# Substitutions in a minibinder against NAD(P)H dehydrogenase (quinone)

The target is NAD(P)H dehydrogenase (quinone) from Pentapetalae, possibly a single domain of it: MLAIETESYVLYYSMYGHVEKLAQEIKKGAASVEGVDGFVFGFPRRFGIMPAQFKAFLDSTEGLWRTQQLAGKHAEIFYSTGSQGGGQETTALTAITQLVHHGMIFVPIGYTFGAGIFEMENVKSGSPYGAETYAGDGSRQPSQLELDQAFNQGKYLASITKKLKNEQAL

The starting design is an 84-residue minibinder: PPPPGGRFVLDVVRPPGRRNRRFPFPGPLDDLSDAQIRELGRLYAALILQMDRARFSDSSDDDRERELDALEAEFRRRAAELAR

Structure prediction before any mutation:
Amino acid sequence: MLAIETESYVLYYSMYGHVEKLAQEIKKGAASVEGVDGFVFGFPRRFGIMPAQFKAFLDSTEGLWRTQQLAGKHAEIFYSTGSQGGGQETTALTAITQLVHHGMIFVPIGYTFGAGIFEMENVKSGSPYGAETYAGDGSRQPSQLELDQAFNQGKYLASITKKLKNEQAL
Amino acid sequence: PPPPGGRFVLDVVRPPGRRNRRFPFPGPLDDLSDAQIRELGRLYAALILQMDRARFSDSSDDDRERELDALEAEFRRRAAELAR
């Protein structure tokens, strides 16, 4: 019997490259661990939720929902916002509903990044929901701390899915 | 400098020793109608299902890579048609 290959699907919508930069770090993190399997969804925030274009894409996955093709798959989210306090949590919570309706397993990053999540001396985004970056008016680039959190997110997803696969094999 | 338009991308991270795959939509989404975005979503959903099927097939590694190459070529053709 051939071993089943593990693959992670990083699906994202990026306006000015911020989400893409986070996505590249997530890919590096996932690639550092064997046994990667799952989905990571990335998008910019628009008015406290995902952009209409990303929502329309997710709505078009009704066929996958109808046949339960995503049920049991692990999923994470990551996103960019313009300003601090501008709907970070509402963006995460409204995106998670799409995962719930597909029966996916949301994987929060929690506090696995460690001390960096508590940074108070420099502007940074990111939360237990997933990697984030503040784009400002579009001119701010992701900080190294924000990129390191994205790397950790990819690595964490891979580690969790690897652990779950090993437990299925007793 | 002016930004590129919004980009929609599926990146597939594969095990060590395998080539990662990238499926970008070739144009900005802001030029697409709602109907076109829905068709784009169906295109990516079909691609994901087809790649998942190839992953679990009994094919040799070389045959699976050729199948993924074919899926990539078909995606690029259909995405280009949709972007026009």

Every structure and binding outcome described here is predicted by computation rather than measured.

## G41->N

G41->N, in the binder's first helix, leaves predicted binding unchanged. Glycine only grazes target F57 and S60, whereas asparagine rests against both and hydrogen-bonds to the backbone of target A56. Packing lost elsewhere may offset these additions, and the starting design remains the parent sequence.

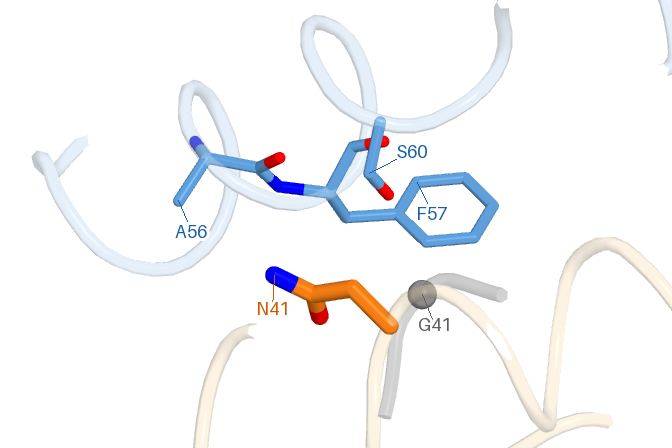
G41->N beside target A56, F57 and S60, with the old side chain gray, the new one orange and target residues blue. In every panel, a dashed line is a polar contact in that particular model; the text follows the consensus of the predictions, so the two can differ.

## R22->H and R64->L

Pairing R22->H with R64->L makes no appreciable predicted difference. In the binder's second strand, histidine gives up arginine's hydrogen bond to target Y12 and salt bridge to E20, but also removes a like charge near target K27, which may compensate. Position 64, in the second helix, only brushes target E5 with either side chain.

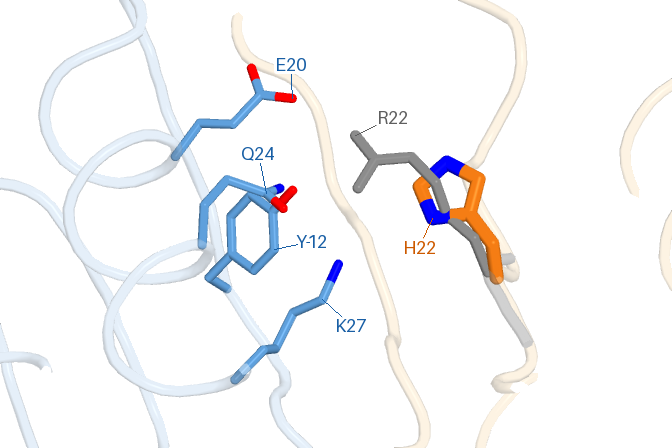
R22->H with target Y12, E20, Q24 and K27.

## L49->N

The first-helix substitution L49->N is predicted to be neutral. Leucine lies against target L64 and Q69; asparagine leaves the former and hydrogen-bonds to the latter, apparently an even trade of nonpolar for polar contact.

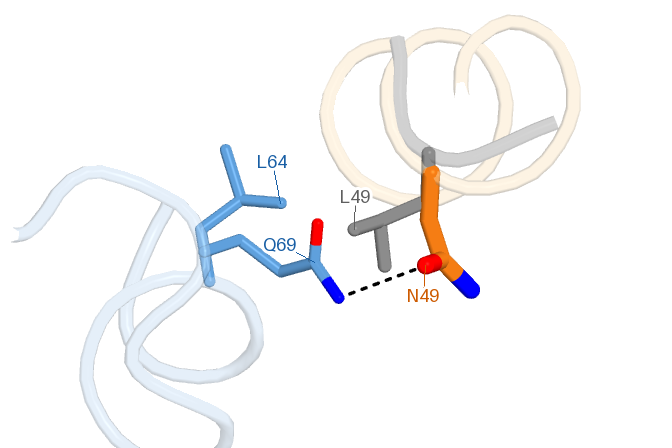
L49->N with target L64 and Q69.

## F8->V

F8->V, in the binder's first strand, brings a predicted gain. Phenylalanine contacts target L11, Y13, F54 and F57, while valine here keeps only Y13 and F57. The first helix, however, gains packing: binder I37 and L40 meet target F57, and binder I48 meets target L64. A smaller side chain well suited to strands may let the helix settle onto this hydrophobic patch. This design becomes the parent sequence.

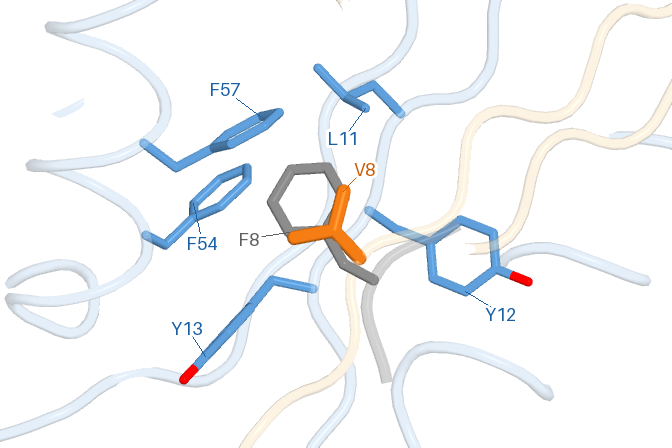
F8->V with target L11, Y12, Y13, F54 and F57.

## R22->H and D30->E

With R22->H and D30->E, the prediction stays level. Histidine again forfeits the links to target Y12 and E20, while the longer acid at loop position 30 moves its hydrogen bond from target Q53 to Y13. Neither substitution is kept.

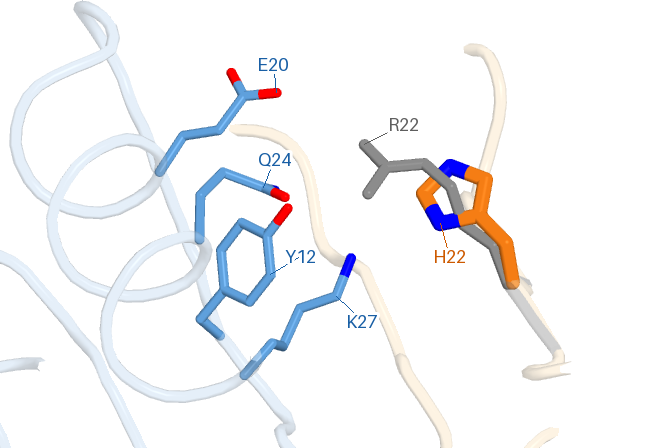
R22->H near target Y12, E20, Q24 and K27.

## P3->D and V9->F

Neither a predicted gain nor a loss follows from P3->D with V9->F. Aspartate loosens the N-terminal loop's contact with target M15 and Y16. In the first strand, phenylalanine preserves valine's packing and backbone hydrogen bond with target Y12, so the larger ring offers no evident advantage.

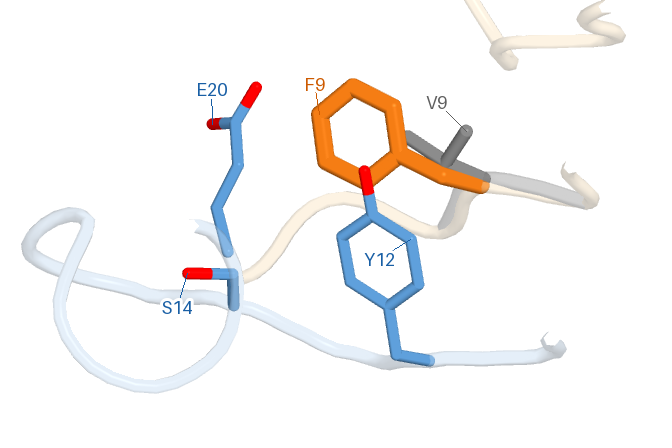
V9->F with target Y12, S14 and E20.

## P4->R and V12->R

The design carrying P4->R and V12->R is predicted to match the parent sequence. Loop position 4 largely releases target Y16. Arginine at strand position 12 still lies against target E7 and Y9, adding a salt bridge to the first and a hydrogen bond to the second. These bonds may only repay the cost of ordering and desolvating a long, charged side chain.

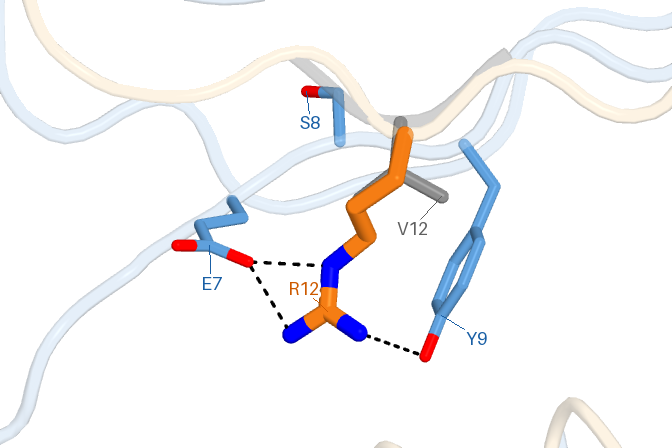
V12->R with target E7, S8 and Y9.

## G6->R

G6->R has little predicted effect. The loop glycine's backbone hydrogen bond to target Y13 disappears, and arginine merely skims target S14 and M15. New packing of binder Y44 against target L11 and binder L49 against target L64 may balance this. The parent sequence stands.

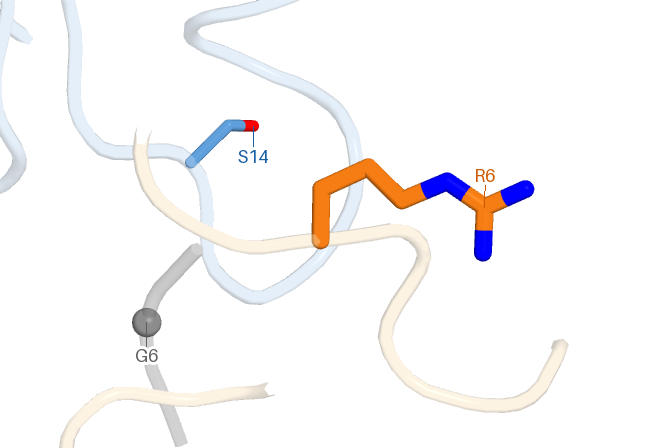
G6->R near target S14, with the old binder laid onto the new pose.

## D61->L and R64->Y

Together, D61->L and R64->Y in the second helix produce a predicted gain. Leucine makes no stable target contact, but it removes a negative charge from beside target E5. Tyrosine, replacing an unengaged arginine, packs against target E7 and hydrogen-bonds to it. Relief of repulsion, the new contact or both could be responsible, evidently outweighing a lost salt bridge between binder R18 and target E5. Both substitutions enter the parent sequence.

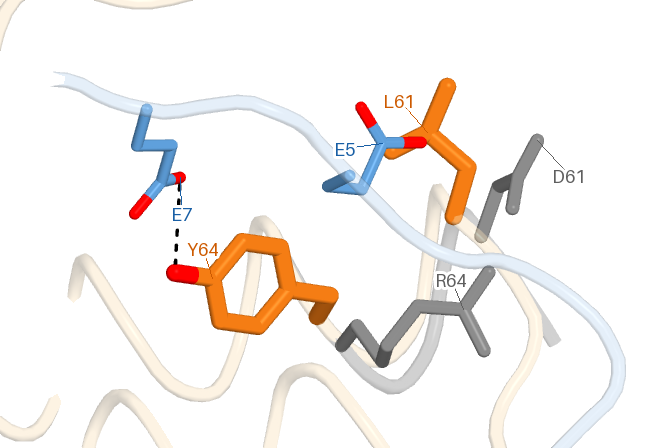
R64->Y and D61->L with target E5 and E7.

## P4->R and R55->S

Predicted binding holds steady under P4->R and R55->S. Position 4 loses target Y16. In the first helix, R55 hydrogen-bonds to the backbone of target E5, contacts E7 and pairs with D37; serine replaces all this with a backbone hydrogen bond to target I4. Removing a positive charge near target K73 and gaining a salt bridge from binder R14 to target E5 may cushion the change.

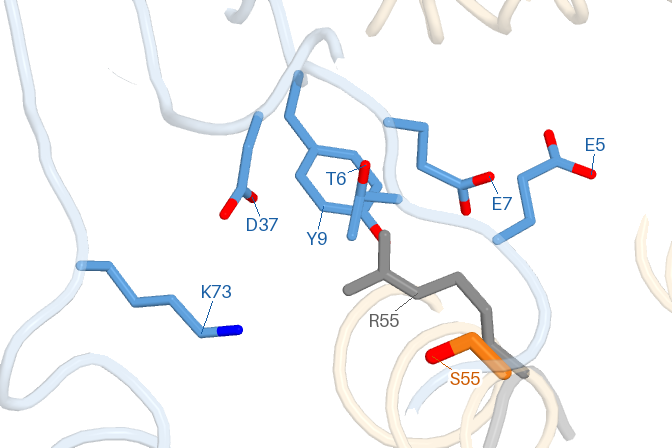
R55->S with target E5, E7, D37 and K73.

## V9->T and R55->S

Combining V9->T with R55->S is also neutral in the prediction. Threonine, branched like valine, maintains the backbone pairing and packing with target Y12, and serine again bonds through its backbone to target I4. Binder R55 thus seems replaceable despite its many contacts, although it stays in the parent sequence.

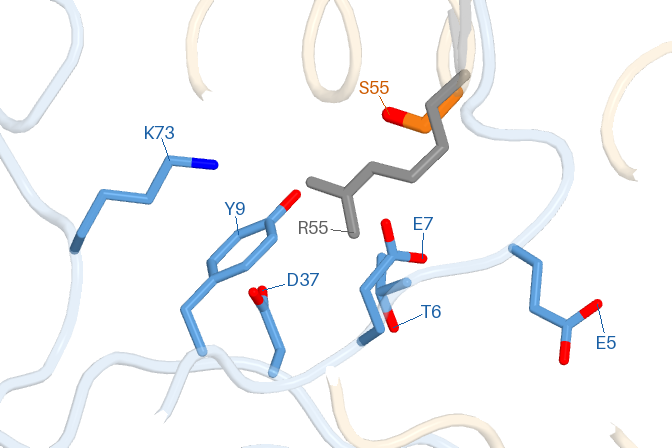
R55->S near target E5, E7, Y9, D37 and K73.

## D52->R and L61->S

A predicted gain accompanies D52->R and L61->S. The charge reversal in the first helix exchanges a salt bridge to target K73 for one to target D37, retaining the hydrogen bond to Q69 but leaving a like charge near K73. Serine hydrogen-bonds to target E5, which leucine does not engage, and lacks the original aspartate's repulsive charge. Binder R14 also pairs with target E5, and binder R55 bonds to target Y9. The two contributions cannot be separated, and both substitutions are carried forward.

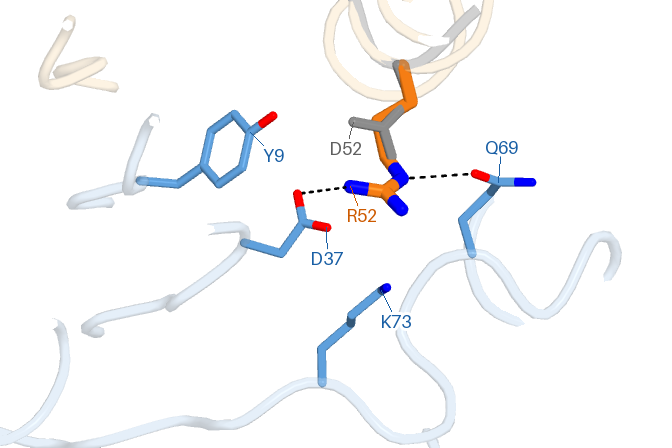
D52->R with target Y9, D37, Q69 and K73.

## Y64->L

On its own, Y64->L causes a predicted loss. Tyrosine lies across target E5 and E7 and hydrogen-bonds to E7, whereas leucine holds neither. Binder R14 and S61 also lose their bonds to target E5, suggesting that the ring supports the surrounding polar network.

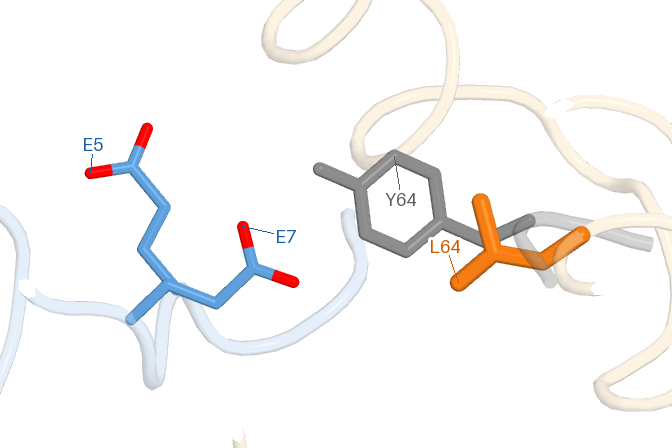
Y64->L with target E5 and E7.

## A35->E and Y64->L

A35->E with Y64->L likewise gives a predicted loss. Position 35, in the first helix, has no lasting target contact in either form. Leucine scarcely reaches target E5, and binder S61 again loses its hydrogen bond, so removal of the tyrosine is the likelier cause.

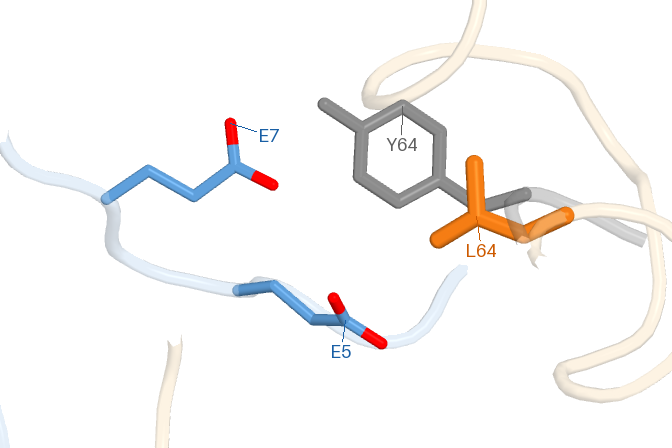
Y64->L beside target E5 and E7.

## G41->M and S61->H

G41->M and S61->H lead to a large predicted loss. In the parent sequence, glycine sits close to target F57, S60 and T61, and serine bonds to target E5. The variant cannot be placed reliably on the target, so contacts cannot explain the result. Crowding is plausible at either site, although earlier designs tolerate asparagine at 41 and leucine at 61.

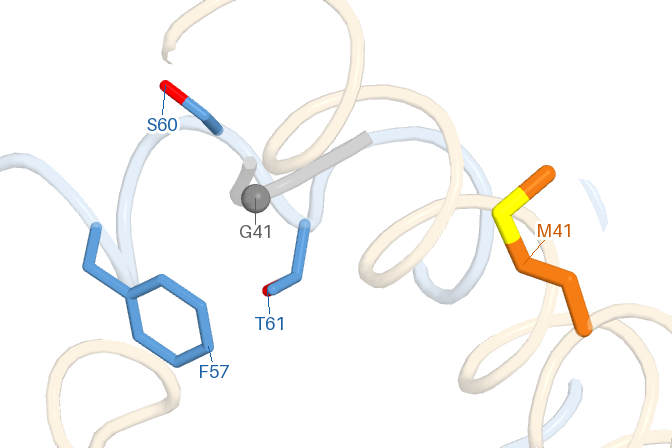
G41->M near target F57, S60 and T61, with the variant laid onto the earlier design's pose.

## I37->V and Y64->L

The outcome of I37->V with Y64->L is a predicted loss. Valine keeps the first helix against target A56 and F57 but falls short of Q53, while leucine again abandons target E5 and E7. Because Y64->L is unfavorable alone, any cost of valine is uncertain.

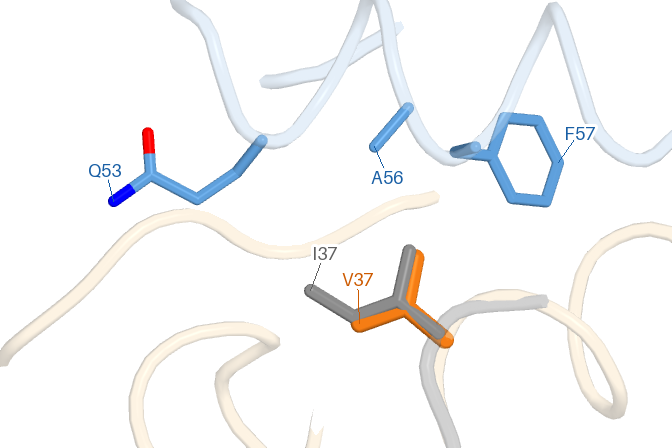
I37->V with target Q53, A56 and F57.

## D11->M and Y64->K

Introducing D11->M and Y64->K results in a predicted loss. Methionine keeps the first strand's backbone bond to target V10 and spreads over V10, Y12, A23, Q24 and K27, but sacrifices the salt bridge to K27. Lysine pairs with target E5 without reproducing tyrosine's packing or its bond to E7. Either substitution could be responsible.

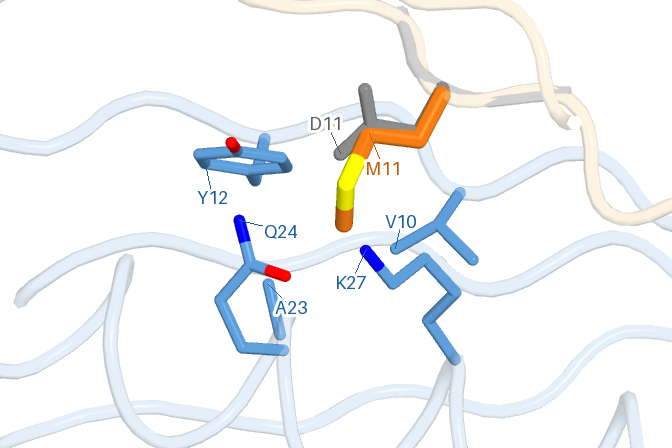
D11->M with target V10, Y12, A23, Q24 and K27.

## R14->S

R14->S, in the loop after the first strand, incurs a predicted loss. Arginine forms salt bridges with target E5 and E7, while the short, neutral serine only grazes T6 and E7. Binder S61 loses its hydrogen bond and Y64 its packing, which suggests that these residues hold the acidic segment together.

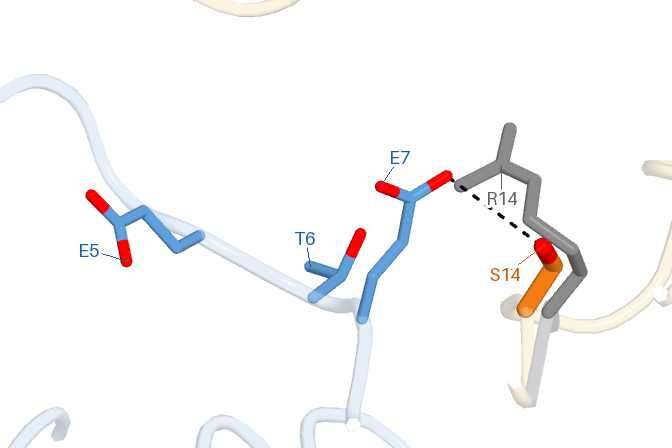
R14->S with target E5, T6 and E7.

## What the predictions favor

The best design carries F8->V, D52->R, D61->S and R64->Y, and shows a large predicted gain over the start, with a confidently modelled interface: PPPPGGRVVLDVVRPPGRRNRRFPFPGPLDDLSDAQIRELGRLYAALILQMRRARFSDSSSDDYERELDALEAEFRRRAAELAR

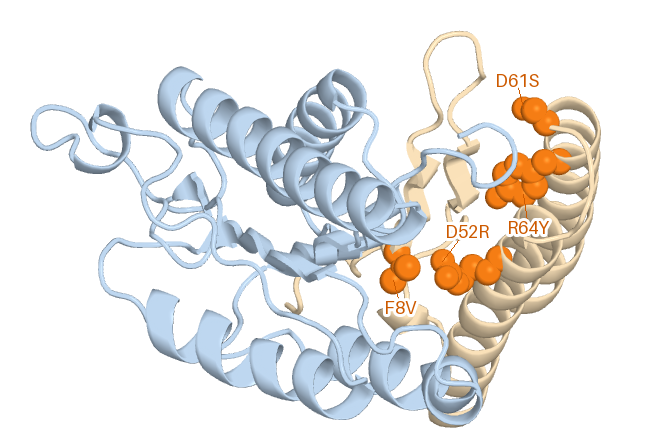
The final complex, with the target pale blue, the binder pale orange and side chains that differ from the start as orange spheres.

The predictions favor a binder strand whose R7, V9, D11 and V13 pair through the backbone with target S14, Y12, V10 and S8. Beside it, they prefer compact valine to phenylalanine at position 8, with binder I37, L40 and Y44 covering target F57, and binder A45 and I48 covering target L64.

At the acidic target residues E5 and E7, the preferred binder side chains are a positive arginine at 14 and an aromatic, hydrogen-bonding tyrosine at 64, each supported by a single substitution. A small, neutral serine at 61 and an arginine at 52, facing target D37, are favored as a pair.

The predictions disfavor serine at binder position 14, leucine at 64, and the combinations of M11 with K64 and M41 with H61. The substitutions tried in the N-terminal loop and at positions 9, 12, 22, 30, 49 and 55 are tolerated but bring no predicted gain.